# Designing a minibinder against a DUF3887 domain

The binder covers a surface where a helix lies beside an exposed β-strand edge, on a DUF3887 domain-containing protein from the FCB group. The helix offers hydrophobic side chains among charged ones, while the strand offers backbone hydrogen bonds. Every structure here, and every gain, loss or tie, is computed rather than measured.

Target sequence: MKQTIFLLSLFLLSIAGFSQTDCDSIPEKFFQIFEQKGSDAAIDYIYSTNKFIQANIQASLKVKTELKKIALLVGQYHGHELINKKNISKSYVQLYYLAKFDRQPLKFIFVLYKPDKIWQLQKLKFDDKVAIGFKEE

Starting binder, 86 residues: QDEEEELFEEELEEIEKEIEKNGDLFSGRRRFSVEYDLNNSSVEVSSESVEESDEENKKASKKFEEIYKKLNELFDRRMERLLAAQ

Backbone model:
Amino acid sequence: MKQTIFLLSLFLLSIAGFSQTDCDSIPEKFFQIFEQKGSDAAIDYIYSTNKFIQANIQASLKVKTELKKIALLVGQYHGHELINKKNISKSYVQLYYLAKFDRQPLKFIFVLYKPDKIWQLQKLKFDDKVAIGFKEE
Amino acid sequence: QDEEEELFEEELEEIEKEIEKNGDLFSGRRRFSVEYDLNNSSVEVSSESVEESDEENKKASKKFEEIYKKLNELFDRRMERLLAAQ
């Protein structure tokens, strides 16, 4: 009984690790967590994909704080859409998302890197410049 | 610590009510960008108010900026507490 529970726990941890083998799944899980658990939990998830980012607690708190403030001002989340995917190489990808909120959209940019077998976050950006990303205006 | 976080939540709830009461004040009122890059190990934040030319929009922008200032002050105090406690 005890050993069966322990083995099941190890298996669940391994499944969580598999979500990083597909770069497109990382932003999708970020937004799923954002909807289900809020912005702080979403930031915790995306930072957990890269232990070097995760170790910077001050930066994590700053990003969480800024996203939380912005999310309060723009309202309830209603989903997301992929705007563009830029494959700089097979191991370095930039993913652009529109996130839909009550009062205005936000643009999210995920820069992902695969040094070996697993994708990890290298850069996160969010801003209000959705229209600029589509066309010069 | 728990008492300070409860006070934060109470103050935040009051600001949230003010945001809801003022409706669409907030669409397009500021340009912002938040960026974290592992290579620089830093967070870059920019936020600028949008200039308004007509009087009705100036009044709405002023109300938004008052609320935005309250929000920033609340979160700045919380950030200081959380960093000091780690």
């Amino acid at each position: 009984m005890k050993q069966t529970i322990f083995l099941l726990s190890l298996f669940l941890l391994s499944i969580a690790g598999f979500s990083q083998t597909d770069c497109d799944s990382i932003p999708e899980k970020f937004f799923q967590i954002f909807e289900q658990k809020g912005s702080d939990a979403a930031i915790d998830y995306i930072y957990s994909t890269n232990k070097f980012i995760q170790a910077n607690i001050q930066a994590s708190l700053k990003v969480k704080t800024e996203l939380k403030k912005i999310a309060l001002l723009v309202g309830q989340y209603h989903g997301h859409e992929l705007i563009n995917k830029k494959n700089i190489s097979k191991s370095y990808v930039q993913l652009y998302y529109l996130a839909k909120f009550d009062r205005q959209p936000l643009k999210f940019i995920f820069v992902l890197y695969k040094p070996d077998k697993i994708w990890q976050l290298q850069k996160l950006k969010f801003d209000d410049k959705v229209a600029i990303g589509f066309k010069e205006e | 610590q728990d008492e300070e976080e409860e006070l934060f939540e109470e103050e935040l709830e009051e600001i949230e009510k003010e945001i809801e009461k003022n409706g669409d004040l907030f669409s397009g009122r500021r340009r912002f960008s938040v960026e974290y890059d592992l290579n620089n190990s830093s967070v870059e934040v920019s936020s600028e108010s949008v200039e308004e030319s007509d009087e009705e929009n100036k009044k709405a922008s002023k109300k938004f900026e008052e609320i935005y200032k309250k929000l920033n002050e609340l979160f700045d105090r919380r950030m200081e507490r959380l960093l000091a406690a780690q």

The binder's first strand pairs with target Gln122 to Asp128, and its helices meet the target helix around Leu61 to Leu73. Each mutant is built on the running best, initially the starting design. All mutations are in the binder.

## 1. Positions 16, 35 and 45

This mutant changes glutamate 16 to tyrosine, glutamate 35 to threonine and valine 45 to serine. On the target, Glu16 touches Leu72, Glu35 lies against Lys125 and forms a salt bridge with Lys123, and Val45 meets Glu66.

The complex is likely looser than with the running best, and the mutant is dropped. Tyr16 and Ser45 keep their partners, but Thr35 retains only an uncharged contact with target Lys123. Lost reach at position 35 may contribute, though no single mutation can be blamed.

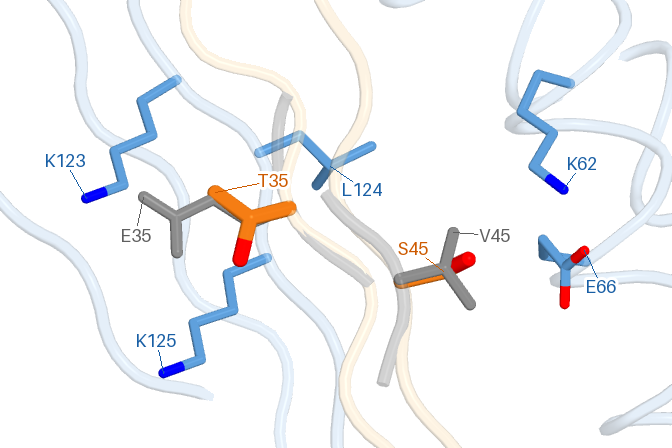
Glutamate 35 to threonine and valine 45 to serine near target Glu66, Lys123 and Lys125, with old side chains gray, new ones orange and target residues blue. Throughout, dashed lines are the polar contacts of just the one model drawn; the discussion ignores those that don't recur across predictions.

## 2. Position 71

Leucine 71, in the second helix against target Lys69 and Leu73, is changed to phenylalanine.

The prediction is no real difference in affinity, so leucine stays. The ring also reaches target Leu72, but binder Ile19 loses that residue, suggesting that contact is merely redistributed.

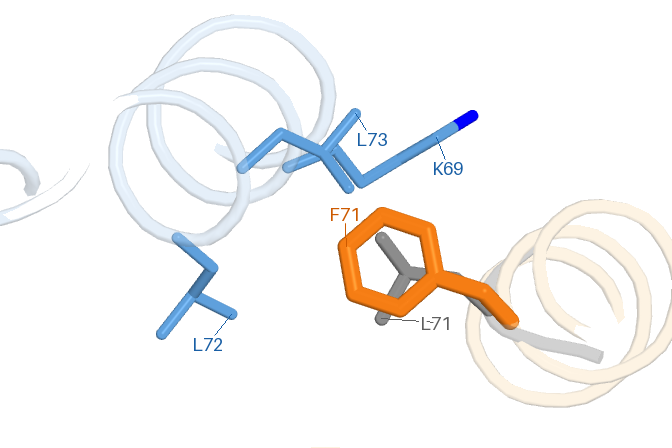
Leucine 71 to phenylalanine beside target Lys69, Leu72 and Leu73.

## 3. Positions 24, 35 and 37

The mutations are aspartate 24 to threonine, glutamate 35 to aspartate and aspartate 37 to glutamate. Asp24 grazes target Arg103, while Glu35 and Asp37 both meet target Lys123.

Against the target, the mutant is a predicted regression and is set aside. Asp35 keeps the salt bridge, Thr24 has no steady partner, and Glu37 only brushes target Gln122 and Lys123. Preserving the strand's charges appears insufficient, but the individual effects are unresolved.

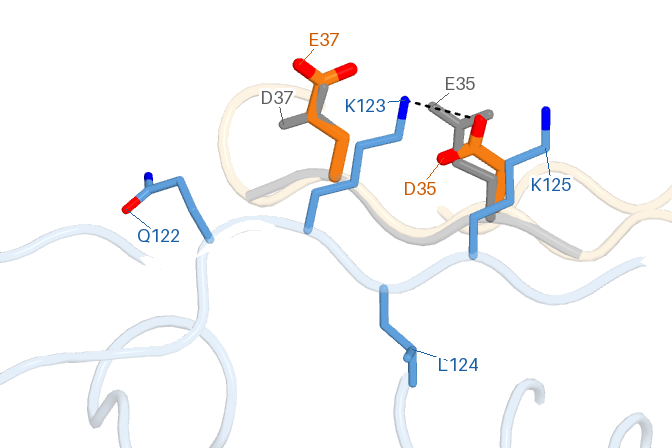
Glutamate 35 to aspartate and aspartate 37 to glutamate opposite target Gln122 to Lys125.

## 4. Position 36

Tyrosine 36, on the first strand, is changed to histidine. Tyr36 touches target Ile53 and Ala59, and its backbone pairs with target Leu124.

The modelled hold on the target tightens, and this mutant becomes the running best. His36 keeps the backbone pairing, hydrogen-bonds to target Tyr47 and rests against that residue and Val63. Binder Leu38 also trades target Phe52 for Tyr47 and Leu121. The smaller polar ring probably fits this site better while supplying a hydrogen-bonding partner.

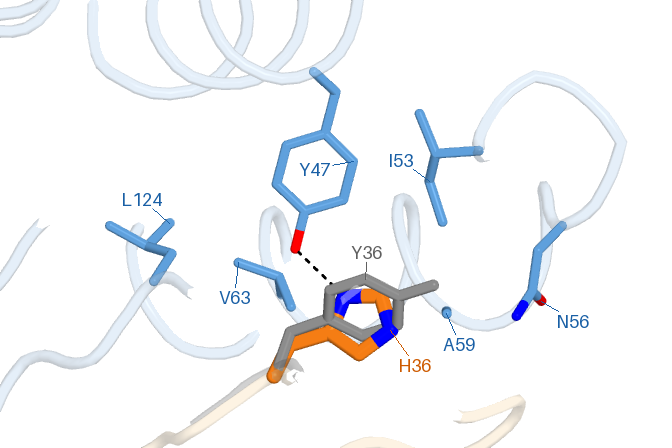
Tyrosine 36 to histidine among target Tyr47, Ile53, Ala59, Val63 and Leu124.

## 5. Position 37

Aspartate 37, a strand residue touching target Lys123, is changed to valine.

With this mutation, binding is expected to stay flat, so aspartate remains. Val37 touches the same lysine, as binder Leu38 now does. Nonpolar contact with the lysine's hydrocarbon stem may offset the lost charge in this setting.

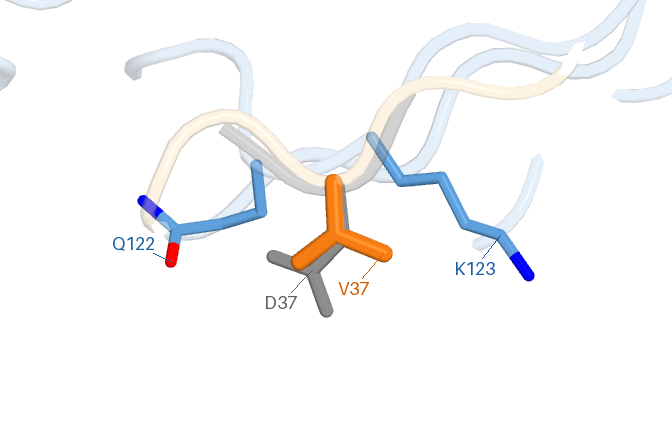
Aspartate 37 to valine beside target Gln122 and Lys123.

## 6. Position 75

Phenylalanine 75 is changed to tyrosine. From the second helix, Phe75 covers target Thr65, Lys68, Lys69 and Leu72.

The complex is likely no different from the running best, which is kept. Tyr75 loses target Leu72, retains the others and makes no new hydrogen bond. Either ring seems adequate for covering the lysine stems.

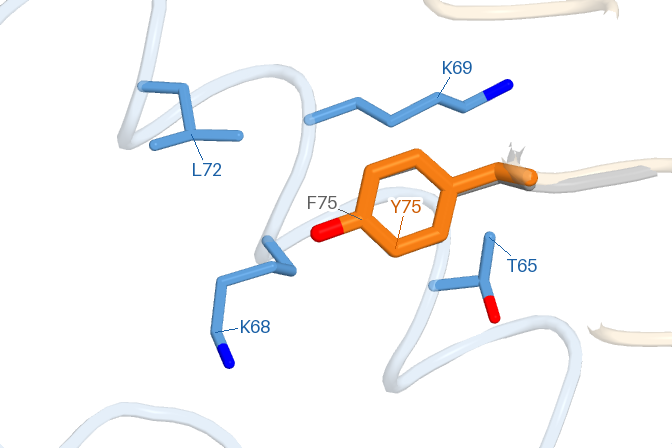
Phenylalanine 75 to tyrosine against target Thr65, Lys68, Lys69 and Leu72.

## 7. Position 35

Glutamate 35 is changed to phenylalanine. Glu35 lies along target Lys123 and Lys125, forming a salt bridge with the former.

Affinity probably changes little in the model, and glutamate stays. Phe35 touches both lysines, while binder Asp37 takes over the salt bridge. Position 35 apparently needs no charge when a neighbour can supply it.

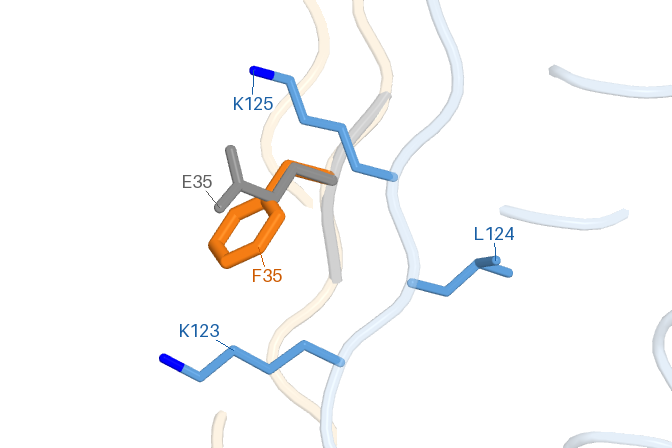
Glutamate 35 to phenylalanine near target Lys123 and Lys125.

## 8. Position 31

Arginine 31, which forms a salt bridge from the first strand to target Asp128, is changed to histidine.

The mutant is a predicted improvement and becomes the running best. His31 hydrogen-bonds to target Asp128 and sits against it, although binder Phe32 loses side-chain contact with target Leu106, Asp127 and Asp128. A compact ring may be cheaper to immobilize than a flexible arginine, but the contacts alone do not explain the gain.

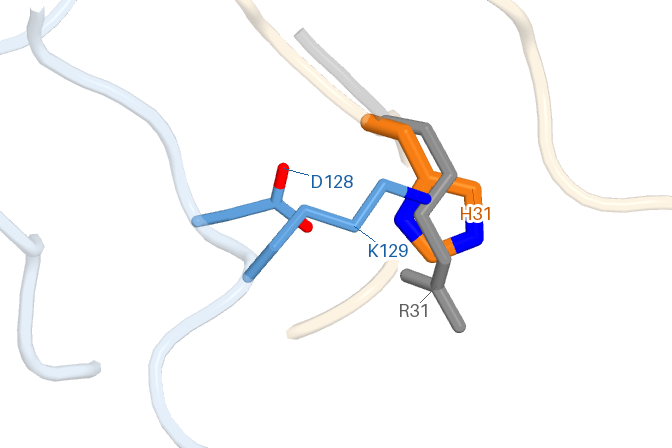
Arginine 31 to histidine beside target Asp128 and Lys129.

## 9. Position 83

Leucine 83, late in the second helix and touching target Gln58 and Leu61, is changed to isoleucine.

The computed hold is neither tighter nor looser, so leucine remains. Ile83 touches only target Gln58. Binder Met79 and Leu82 also meet target Leu61 in the running best, which may make the lost contact dispensable.

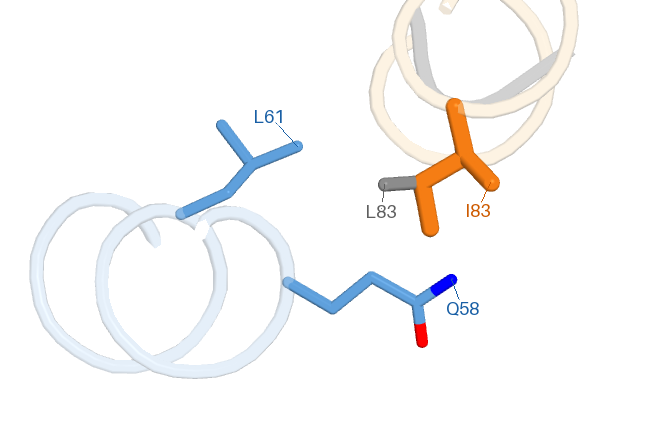
Leucine 83 to isoleucine near target Gln58 and Leu61.

## 10. Position 86

Glutamine 86, the binder's terminal residue, rests on target Ile57 and is changed to methionine.

Binding is expected to stay level, and glutamine is kept. Met86 has the same partner. A chain end is probably too mobile to profit from extra hydrophobicity.

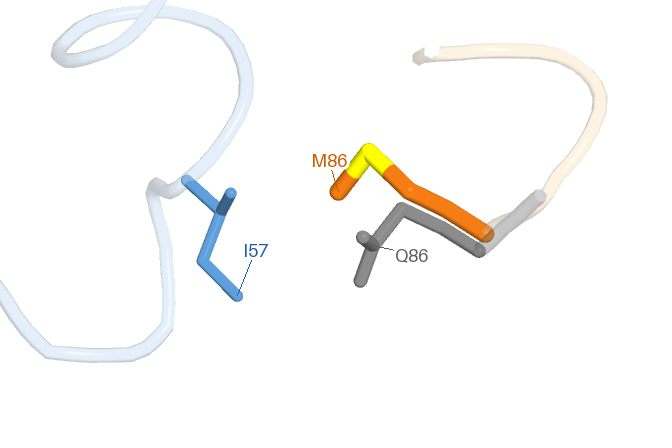
Glutamine 86 to methionine beside target Ile57.

## 11. Position 71

The mutation of leucine 71 to phenylalanine is repeated, now alongside His31 and His36. Leu71 still touches target Lys69 and Leu73.

The complex is likely looser than with the running best, and the mutant is dropped. Phe71 again reaches target Leu72, but binder Glu16 and Ile19 both lose it, and binder Gly23 loses its backbone hydrogen bond to target Arg103. The ring may displace the first helix, at a cost that depends on the surrounding design.

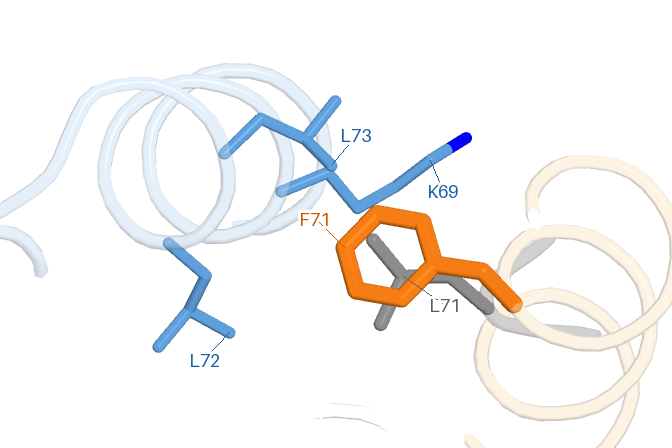
Leucine 71 to phenylalanine among target Lys69, Leu72 and Leu73.

## 12. Position 71

Leucine 71, against target Lys69 and Leu73, is changed to alanine.

The prediction is a loss in affinity, so leucine stays. Ala71 scarcely reaches target Lys69 and Leu72, and binder Phe26 loses target Leu73. A methyl group probably underfills a space that leucine fits and phenylalanine can crowd.

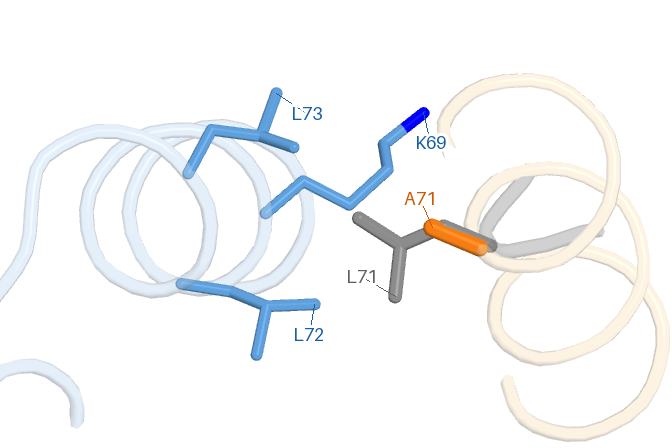
Leucine 71 to alanine facing target Lys69, Leu72 and Leu73.

## 13. Position 33

Serine 33, a strand residue that only skims target Lys125, Phe126 and Asp127, is changed to histidine.

No change from the running best is predicted, and serine remains. His33 leans on target Lys125, and binder Phe32 reaches target Leu73. These additions may be too superficial to matter.

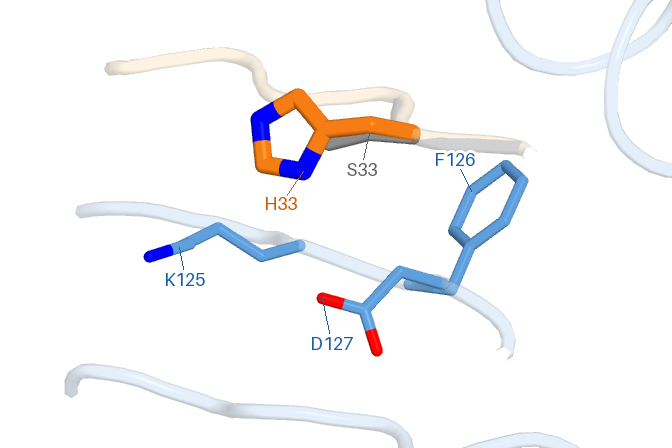
Serine 33 to histidine opposite target Lys125, Phe126 and Asp127.

## 14. Positions 34, 45 and 72

This mutant changes valine 34 to asparagine, valine 45 to aspartate and asparagine 72 to valine. Both valines touch target Glu66, and Val34 also contacts and backbone-pairs with target Phe126. Asn72 hydrogen-bonds to target Lys69.

The predicted hold is far looser, and the mutant is discarded. No reliable bound arrangement emerges, so new contacts cannot be assigned. Plausibly, Asn34 brings polarity into a nonpolar contact, Asp45 repels target Glu66, and Val72 forfeits a hydrogen bond, but their shares are unknown.

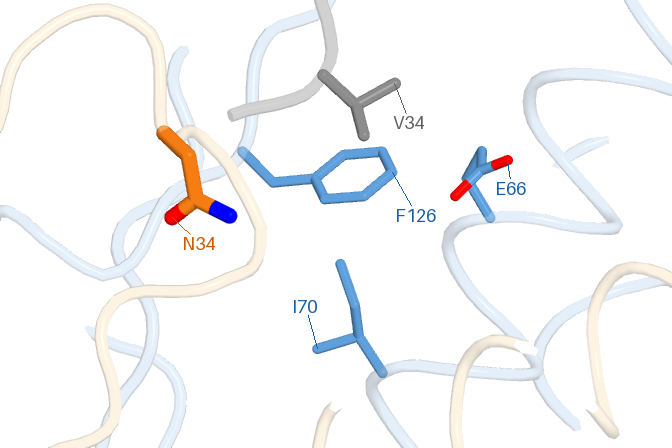
Valine 34 to asparagine near target Glu66, Ile70 and Phe126, with the mutant laid onto the earlier design's pose.

## 15. Positions 27, 32 and 79

The mutations are serine 27 to proline, phenylalanine 32 to tyrosine and methionine 79 to leucine. Ser27, in a loop, hydrogen-bonds to the backbone of target Arg103. Phe32 touches target Ile70 and makes backbone hydrogen bonds with Asp128. Met79 meets target Leu61, Lys62 and Thr65.

Binding is expected to go up, and this mutant becomes the running best. Pro27 rests against target Arg103, Tyr32 keeps the old contacts and adds target Leu73, and Leu79 retains only target Leu61. Binder Gly28 loses its hydrogen bond to target Gln104. A stiffer loop or better hydrophobic fit could outweigh the losses, but no mutation earns the credit alone.

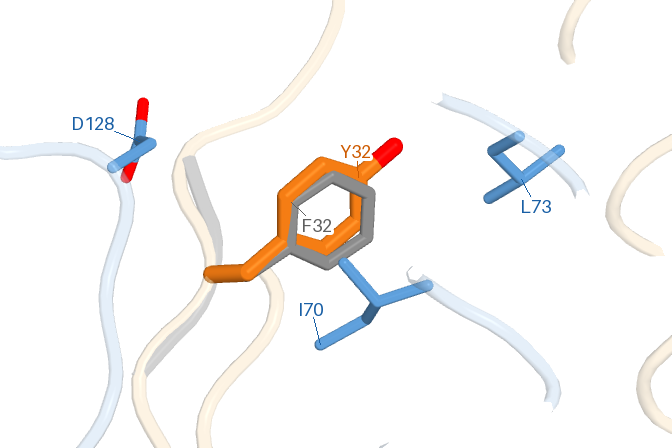
Phenylalanine 32 to tyrosine beside target Ile70, Leu73 and Asp128.

## 16. Position 37

The mutation of aspartate 37 to valine is repeated. Asp37 now only brushes target Gln122 and Lys123.

The complex is likely looser than with the running best, so aspartate stays. Val37 and binder Leu38 touch target Lys123, just as when this mutation was neutral. The contacts do not explain the difference.

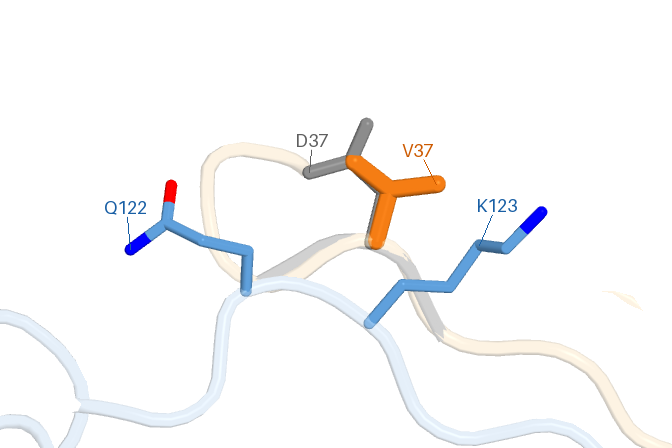
Aspartate 37 to valine near target Gln122 and Lys123.

## 17. Position 38

Leucine 38, in the loop after the first strand, is changed to asparagine. Leu38 touches target Tyr47, Asn50, Ile53, Leu121 and Gln122, pairing with the last through its backbone.

Predicted affinity is essentially unchanged, and leucine is kept. Asn38 loses target Tyr47 and Leu121 but hydrogen-bonds to Asn50 and preserves the backbone pairing. The polar bond may compensate for the lost packing.

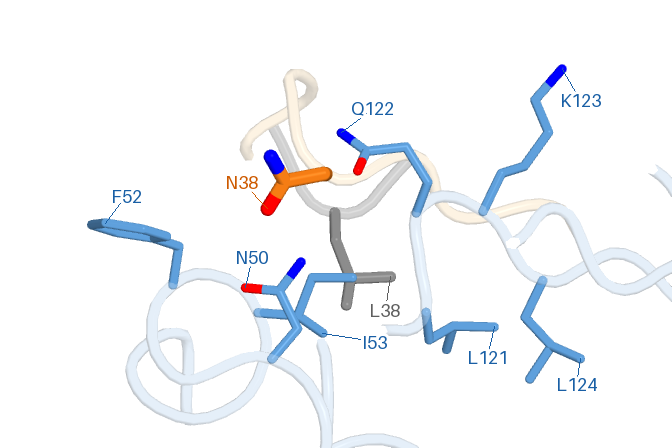
Leucine 38 to asparagine among target Asn50, Ile53, Leu121 and Gln122.

## What the target wants

The best design overall is mutant 15, carrying Pro27, His31, Tyr32, His36 and Leu79. Its modelled interface is confident, and it is predicted to bind far better than the starting design.

Final binder: QDEEEELFEEELEEIEKEIEKNGDLFPGRRHYSVEHDLNNSSVEVSSESVEESDEENKKASKKFEEIYKKLNELFDRRLERLLAAQ

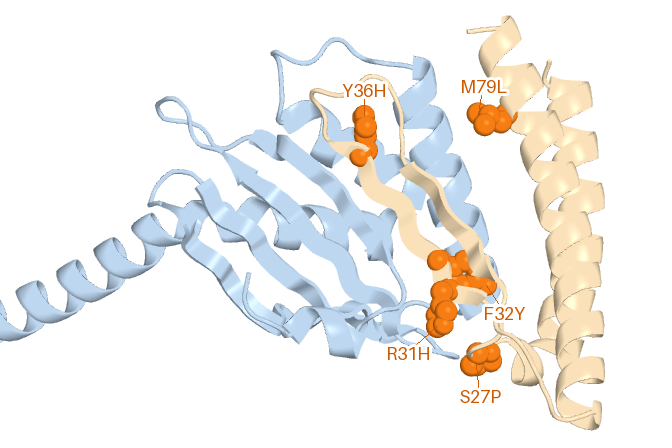
The final complex, with the target pale blue, the binder pale orange and side chains that differ from the start as orange spheres.

The predictions favor an intact strand pairing, with binder positions 32, 34, 36 and 38 bonded to target Asp128, Phe126, Leu124 and Gln122. Histidine is favored at 36, facing target Tyr47, and at 31, facing target Asp128. Against the target helix, they favor a hydrophobic surface: leucine at 71, aromatic rings at 32 and 75, and aliphatic residues at 79 and 83. Pro27, Tyr32 and Leu79 are supported only as a set.

Binder positions 33, 35, 38 and 86 tolerate some variety, without predicted gain. The predictions argue against shrinking or enlarging Leu71, putting valine at 37 in the final design, and combining polar replacements for Val34 and Val45 with the loss of Asn72.